Scientist: The target is an HTH LuxR-type domain-containing protein from Actinomycetes, with this sequence: MTQPSGEVPGGAAAAWRSRFVSLFDRAPVALAISDAYGLILGANPAFASAWQLQPGKLEGRRLLDILTPTNDRQLRRLDEALRSRRRSRYPVEVSWQVRGAARHGRVTVEPVSDPQDDVPRLLVSLTEEPGAGRSEQPPEDPADGLGPQEARILPLVAAGASGAAIAREVGLTVDGVNYHVTRLCRRLGVPNRPALVARAYVLGLLDPTAWPPRAAAAGPERP

The starting design is a 63-residue minibinder: DYEKFYEEIMAKIFKAIAEENGDDDDEDARADFFRRYLNDAVGDFDEEAMEELMEAFQEIMDQ

Here is the predicted structure of the unmutated complex.
């Protein structure tokens, strides 16, 4: 089938709209766009598949009607940021139901400009975490391991790398690194980076025999 | 303007894709993946536009 003639006018806005539709629809990550209040304006196939639906079935639904935030602090932080017109990305842990089965994951909410309105639209990405062991795992222990980014960051902190050096190494901003370090400190109950490193060794998250520091390998079942 | 709107959203989509595939420390593999995605999705970028998008993606990864 050849490309239909005349479907792409010569205007720049039409060209960008066509590129956007193609990139959005074929993105391998689950994406949705909503208004500032969470009314879904569009979702790509990957996003809709999380509910085993076609994308058109989600349009007009509200994000909070199909997703349940499971971390009140994250939700309050997002709400405050949106009211303050902040332009950062905001993670929110969520759960939802598909035909009676619970699923768990994380959404990242990011405001985007709306050319016709001063109130931004929201770009929402969804990552399901089936490998987090939610179906058969006991409640997570604070020491049960690290998220993928935290597993990359913690050894670099232990090696004494600056926030800027860590950011370059792991592909984050300095603020993104600080976010993860702060979260690790809270999770492990420590006030700062030196305490974080010491606690991580005590808890077996870092290999005490390795230099440069690296995450501990899965060892024998020992407390 | 719609042009800036679509560019902003596409940059944020690129960032989301990068984060989903951020377990690759191999810069060449990430670039290869992103180039394949662009070709699959659109397929008619000229070389200059493709290189501009690849540079924008790399800048996002370096943040």

How does it sit?

Colleague: Every structure and change in binding we discuss is a prediction, not a measurement. The binder's first helix lays Y6, I9, M10 and I13 on a hydrophobic patch that includes target W16, F20, L23 and L31. Its K12 and E19 form salt bridges with target E110 and R89, while its second helix covers target L23 and R26.

Scientist: What does K15R, in the first helix, do?

Colleague: It is expected to help, and becomes the parent. Both side chains put a positive charge near target R89, but arginine also packs against it, perhaps because guanidinium groups can stack. The pose shifts too, and binder D44 gains a salt bridge to target R19, so the benefit may not be local.

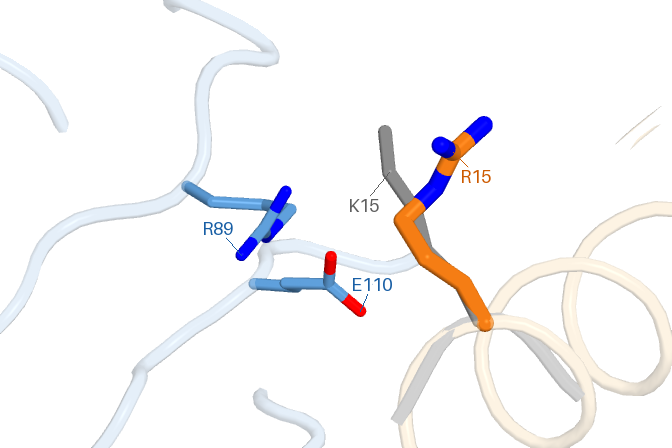
K15R beside target R89 and E110, with the old side chain gray, the new one orange and target residues blue. Each close-up shows one of several predicted models, with close polar atoms joined by dashes; the text counts only contacts that most of the models share.

Scientist: And I13T/F14M, on the same helix?

Colleague: That variant is expected to be a much stronger binder, and both mutations carry forward. Binder I13 lay against target F20, F24 and L31; the smaller threonine meets L23 and L31. Binder F14 had no stable contact in the parent, and methionine only grazes target L23. The pose moves, bringing binder E3, Y6 and E7 onto target W16. Less bulk may let the helix settle, but neither mutation can be credited alone.

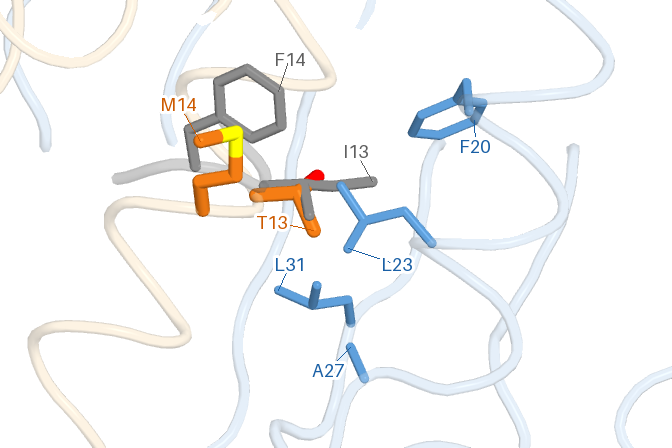
I13T/F14M with target F20, L23, A27 and L31, the old binder laid onto the new pose.

Scientist: What about I9F/I17D/D24E/D40R?

Colleague: They are expected to hurt badly, so the parent stays. Binder I9 rested on target F20 and I33, and binder I17 on target A27 and P28, while binder D24 and D40 contributed little. The variant has no reliable pose to inspect. Crowding at position 9 or a charge on nonpolar surface at 17 could be responsible.

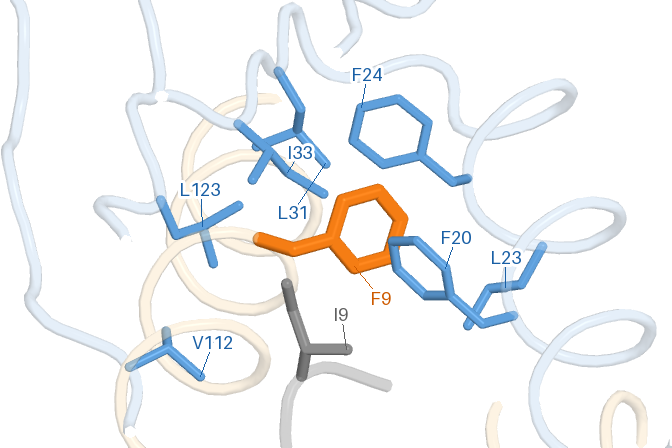
I9F among target F20, I33, V112 and neighbors, the variant laid onto the earlier pose.

Scientist: How does A16Y fare?

Colleague: It is expected to give a stronger binder, and we keep it. The first-helix alanine scarcely reached target V29 and L31. Tyrosine packs against target L31, R89, L123 and S125 and hydrogen-bonds to E110. It seems to fill vacant space, with a ring for the nonpolar surface and a hydroxyl for the polar rim.

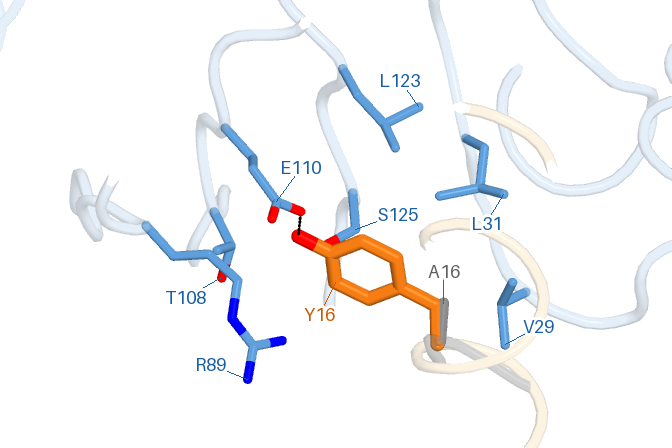
A16Y with target L31, R89, E110, L123 and S125, the old binder laid onto the new pose.

Scientist: And Y16R at that same position?

Colleague: Expect a much weaker binder; tyrosine stays. Arginine touches target T108 and hydrogen-bonds to S125, but gives up L31, L123 and the bond to E110, and brings another positive charge near R89. The site apparently needs nonpolar bulk, and reach alone is not enough.

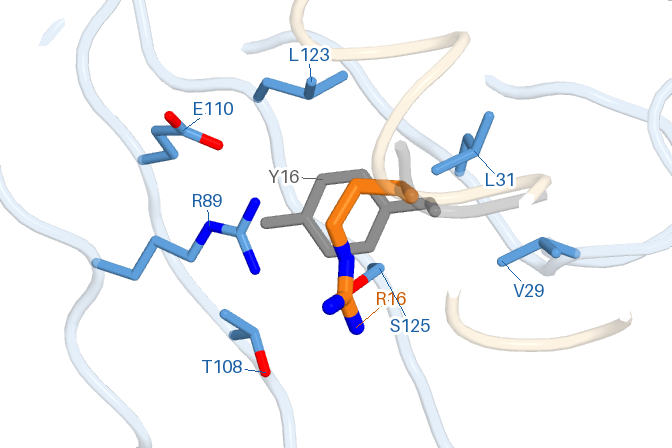
Y16R among target L31, R89, T108, E110, L123 and S125.

Scientist: What happens with K12R?

Colleague: No real change in binding is expected, and the parent keeps lysine. Either residue reaches from the first helix to form a salt bridge with target E110, although arginine loses a hydrogen bond to the backbone of target P111. The charge pairing probably matters more than the residue supplying it.

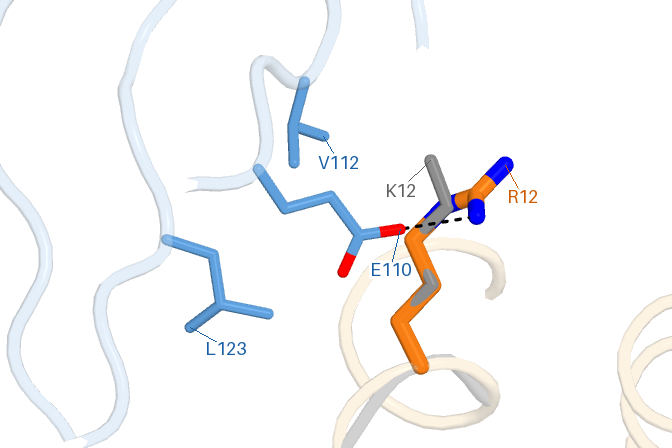
K12R with target E110, V112 and L123, the old binder laid onto the new pose.

Scientist: How about E20A/Y37K?

Colleague: The pair is expected to hurt and is dropped. Binder E20, late in the first helix, lay against target V29 and R186, whereas alanine just brushes V29. In the second helix, Y37 covered target L23, and lysine finds no lasting partner. Either loss of packing could explain it.

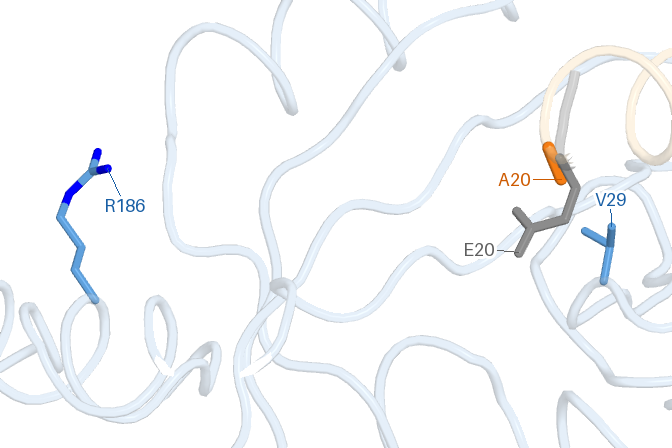
E20A near target V29 and R186.

Scientist: What comes of Y2E/E3Q/F33R/L53Y?

Colleague: This variant is expected to be a far weaker binder, so we leave it. It docks differently. Binder position 2 moves from target P115 and Q116 to P28, and position 3 from target A12, A13 and W16 to V29 and T127. Position 53, in the third helix, trades target W16 for L23, and position 33 loses its faint touch on target D175. With so much rearranged, I cannot single out a cause.

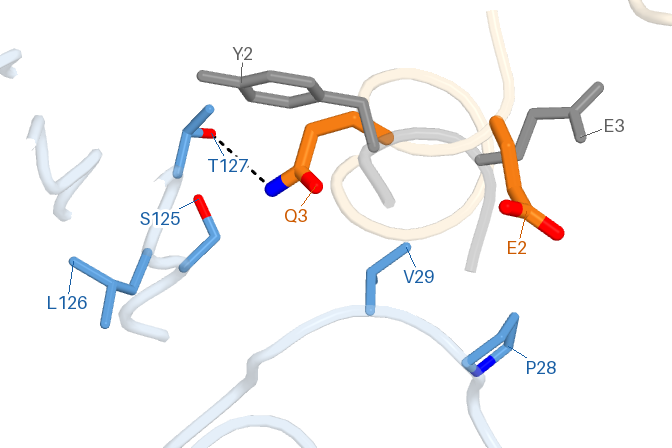
Y2E and E3Q with target P28, V29, S125, L126 and T127, the old binder laid onto the new pose.

Scientist: And F5Y/R15N/E19Q/Y37E?

Colleague: Together they are expected to hurt a great deal, and none is kept. Binder Y5 adds a hydrogen bond to target R121, but N15 loses arginine's salt bridge to target E110, and Q19 has only a hydrogen bond to target R89 where glutamate had a salt bridge. Binder E37 lets go of target L23. Those losses plausibly outweigh the gain.

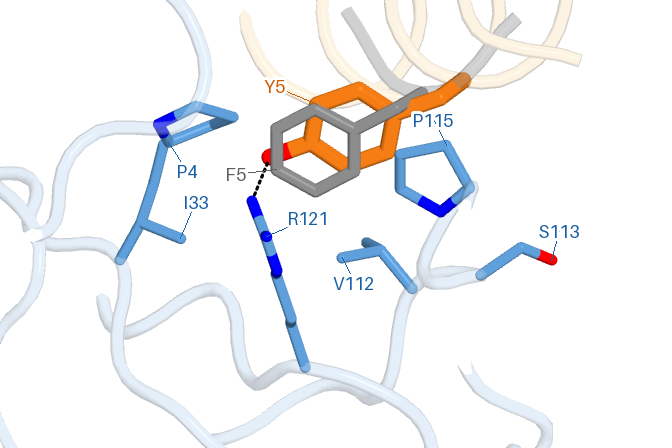
F5Y among target P4, I33, V112, S113, P115 and R121.

Scientist: What does D40A/F45R do?

Colleague: A much weaker binder is expected, so the parent stands. In the second helix, D40 had no firm contact, and alanine gains a backbone hydrogen bond to target R26. In the following loop, F45 packed against target W16 and R19, and arginine holds neither. I suspect the lost ring, though the two mutations are not separated.

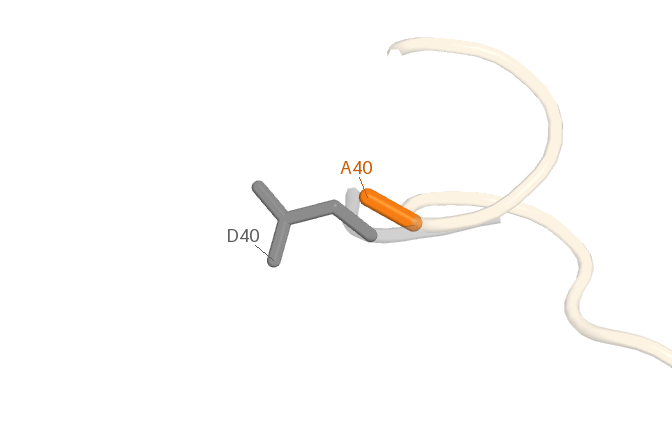
D40A, the old binder laid onto the new pose, with no target residue close enough to draw.

Scientist: What about I17H/E52D?

Colleague: They are expected to hurt, and are not carried forward. Binder I17 covered target A27 and P28, while the more polar histidine keeps only P28. In the third helix, E52 lightly touched target W16, and the shorter aspartate makes no consistent contact. Both trim the packing, which may account for the result.

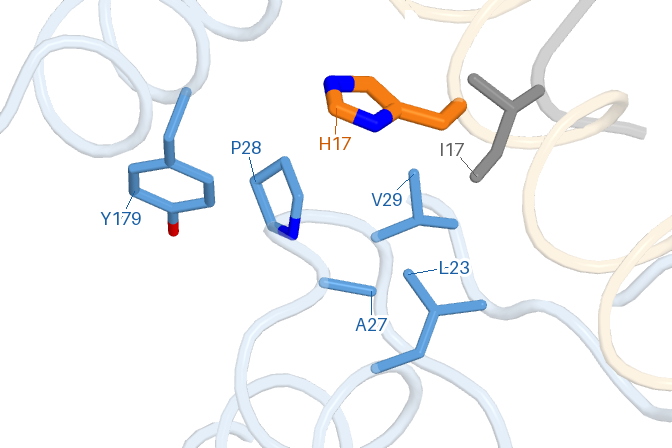
I17H near target L23, A27, P28, V29 and Y179.

Scientist: How does D1S/E7I/A41V/A49N come out?

Colleague: It is expected to be a stronger binder and becomes the parent. Binder D1 only grazed target P115; serine makes a backbone-to-backbone hydrogen bond with it. Binder I7 meets target W16 as glutamate did, but with a nonpolar side chain. Binder V41 turns a glancing contact with target R26 into packing and a backbone hydrogen bond. Binder N49 keeps alanine's contact with target W16 and adds a hydrogen bond to R19. The credit belongs to the set.

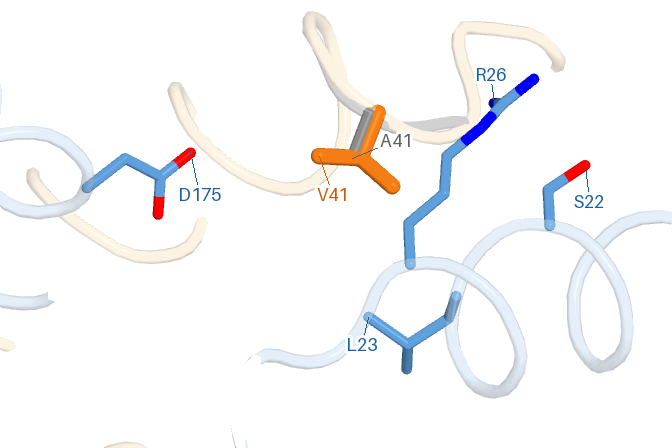
A41V with target S22, L23, R26 and D175, the old binder laid onto the new pose.

Scientist: And I9L/A29G/Y37T/D44M?

Colleague: That combination is expected to hurt severely and is discarded. Binder L9 keeps isoleucine's partners, target F20, I33 and V112. However, binder T37 hardly reaches target L23, which tyrosine covered, and M44 loses aspartate's salt bridge to target R19. Binder position 29 has no stable contact either way, though glycine could loosen the second helix.

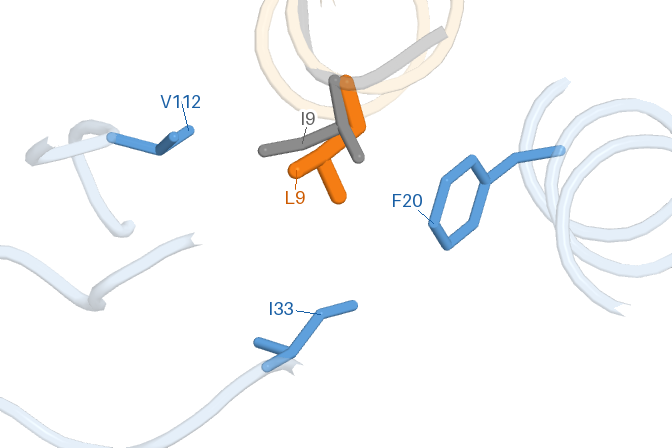
I9L with target F20, I33 and V112, the old binder laid onto the new pose.

Scientist: What does Y2L do by itself?

Colleague: Binding is expected to stay about level, so tyrosine remains. It lay on target P115 and Q116, while leucine turns to target A13 as the pose shifts. This end of the helix seems able to swap one contact for another.

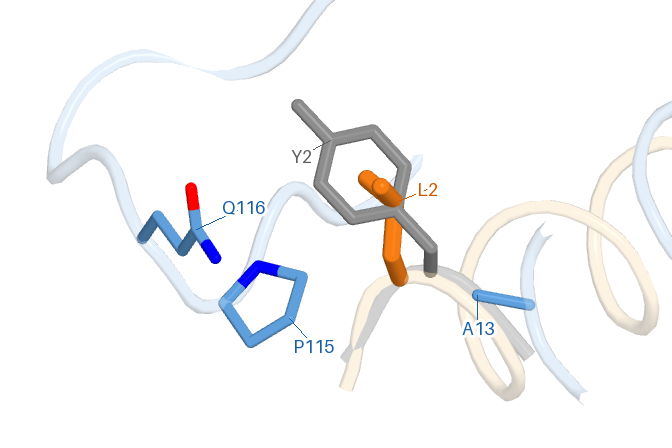
Y2L near target A13, P115 and Q116.

Scientist: What about the reversion R15K?

Colleague: It is expected neither to help nor to hurt appreciably, and the parent is unchanged. Lysine now packs against target R89 and forms the salt bridge to E110, just as arginine does. Arginine's earlier advantage therefore seems to depend on the surrounding design.

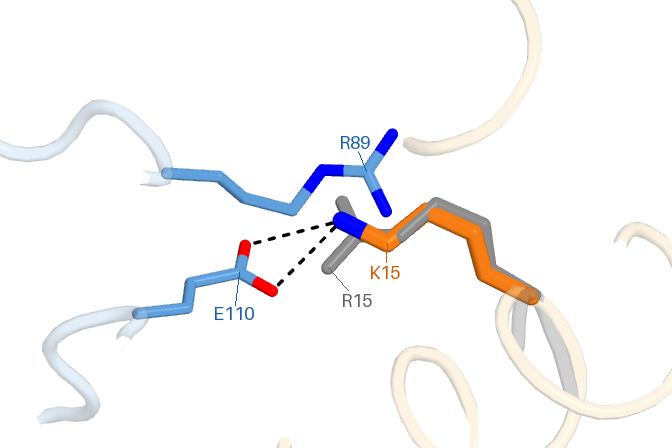
R15K with target R89 and E110, the old binder laid onto the new pose.

Scientist: Which design is best overall?

Colleague: The one carrying D1S/E7I/I13T/F14M/K15R/A16Y/A41V/A49N. It has a confidently modelled interface and is expected to be a much stronger binder than the start: SYEKFYIEIMAKTMRYIAEENGDDDDEDARADFFRRYLNDVVGDFDEENMEELMEAFQEIMDQ

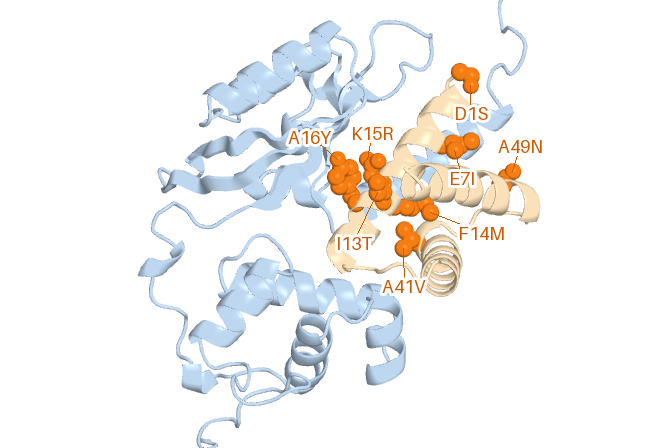
The final complex, with the target pale blue, the binder pale orange and side chains that differ from the start as orange spheres.

Scientist: So what does this target want from a binder?

Colleague: The predictions favor a helix laying hydrophobic side chains, here Y6, I9, M10 and I17, along target W16, F20, L23 and P28, with threonine at binder 13 and methionine at 14 as a pair. The clearest single preference is tyrosine at binder 16, against target L31, over alanine or arginine. At the rim, they favor lysine or arginine at binder 12 and 15 for target E110, and acids at binder 19 and 44 for target R89 and R19. Binder Y37 covers target L23, V41 meets R26, and F45 and N49 meet W16 and R19.

They argue against arginine at binder 16. More tentatively, since those mutations came in groups, they suggest avoiding polar replacements at binder 17, giving up the rings at 37 and 45, and neutralizing the salt bridges.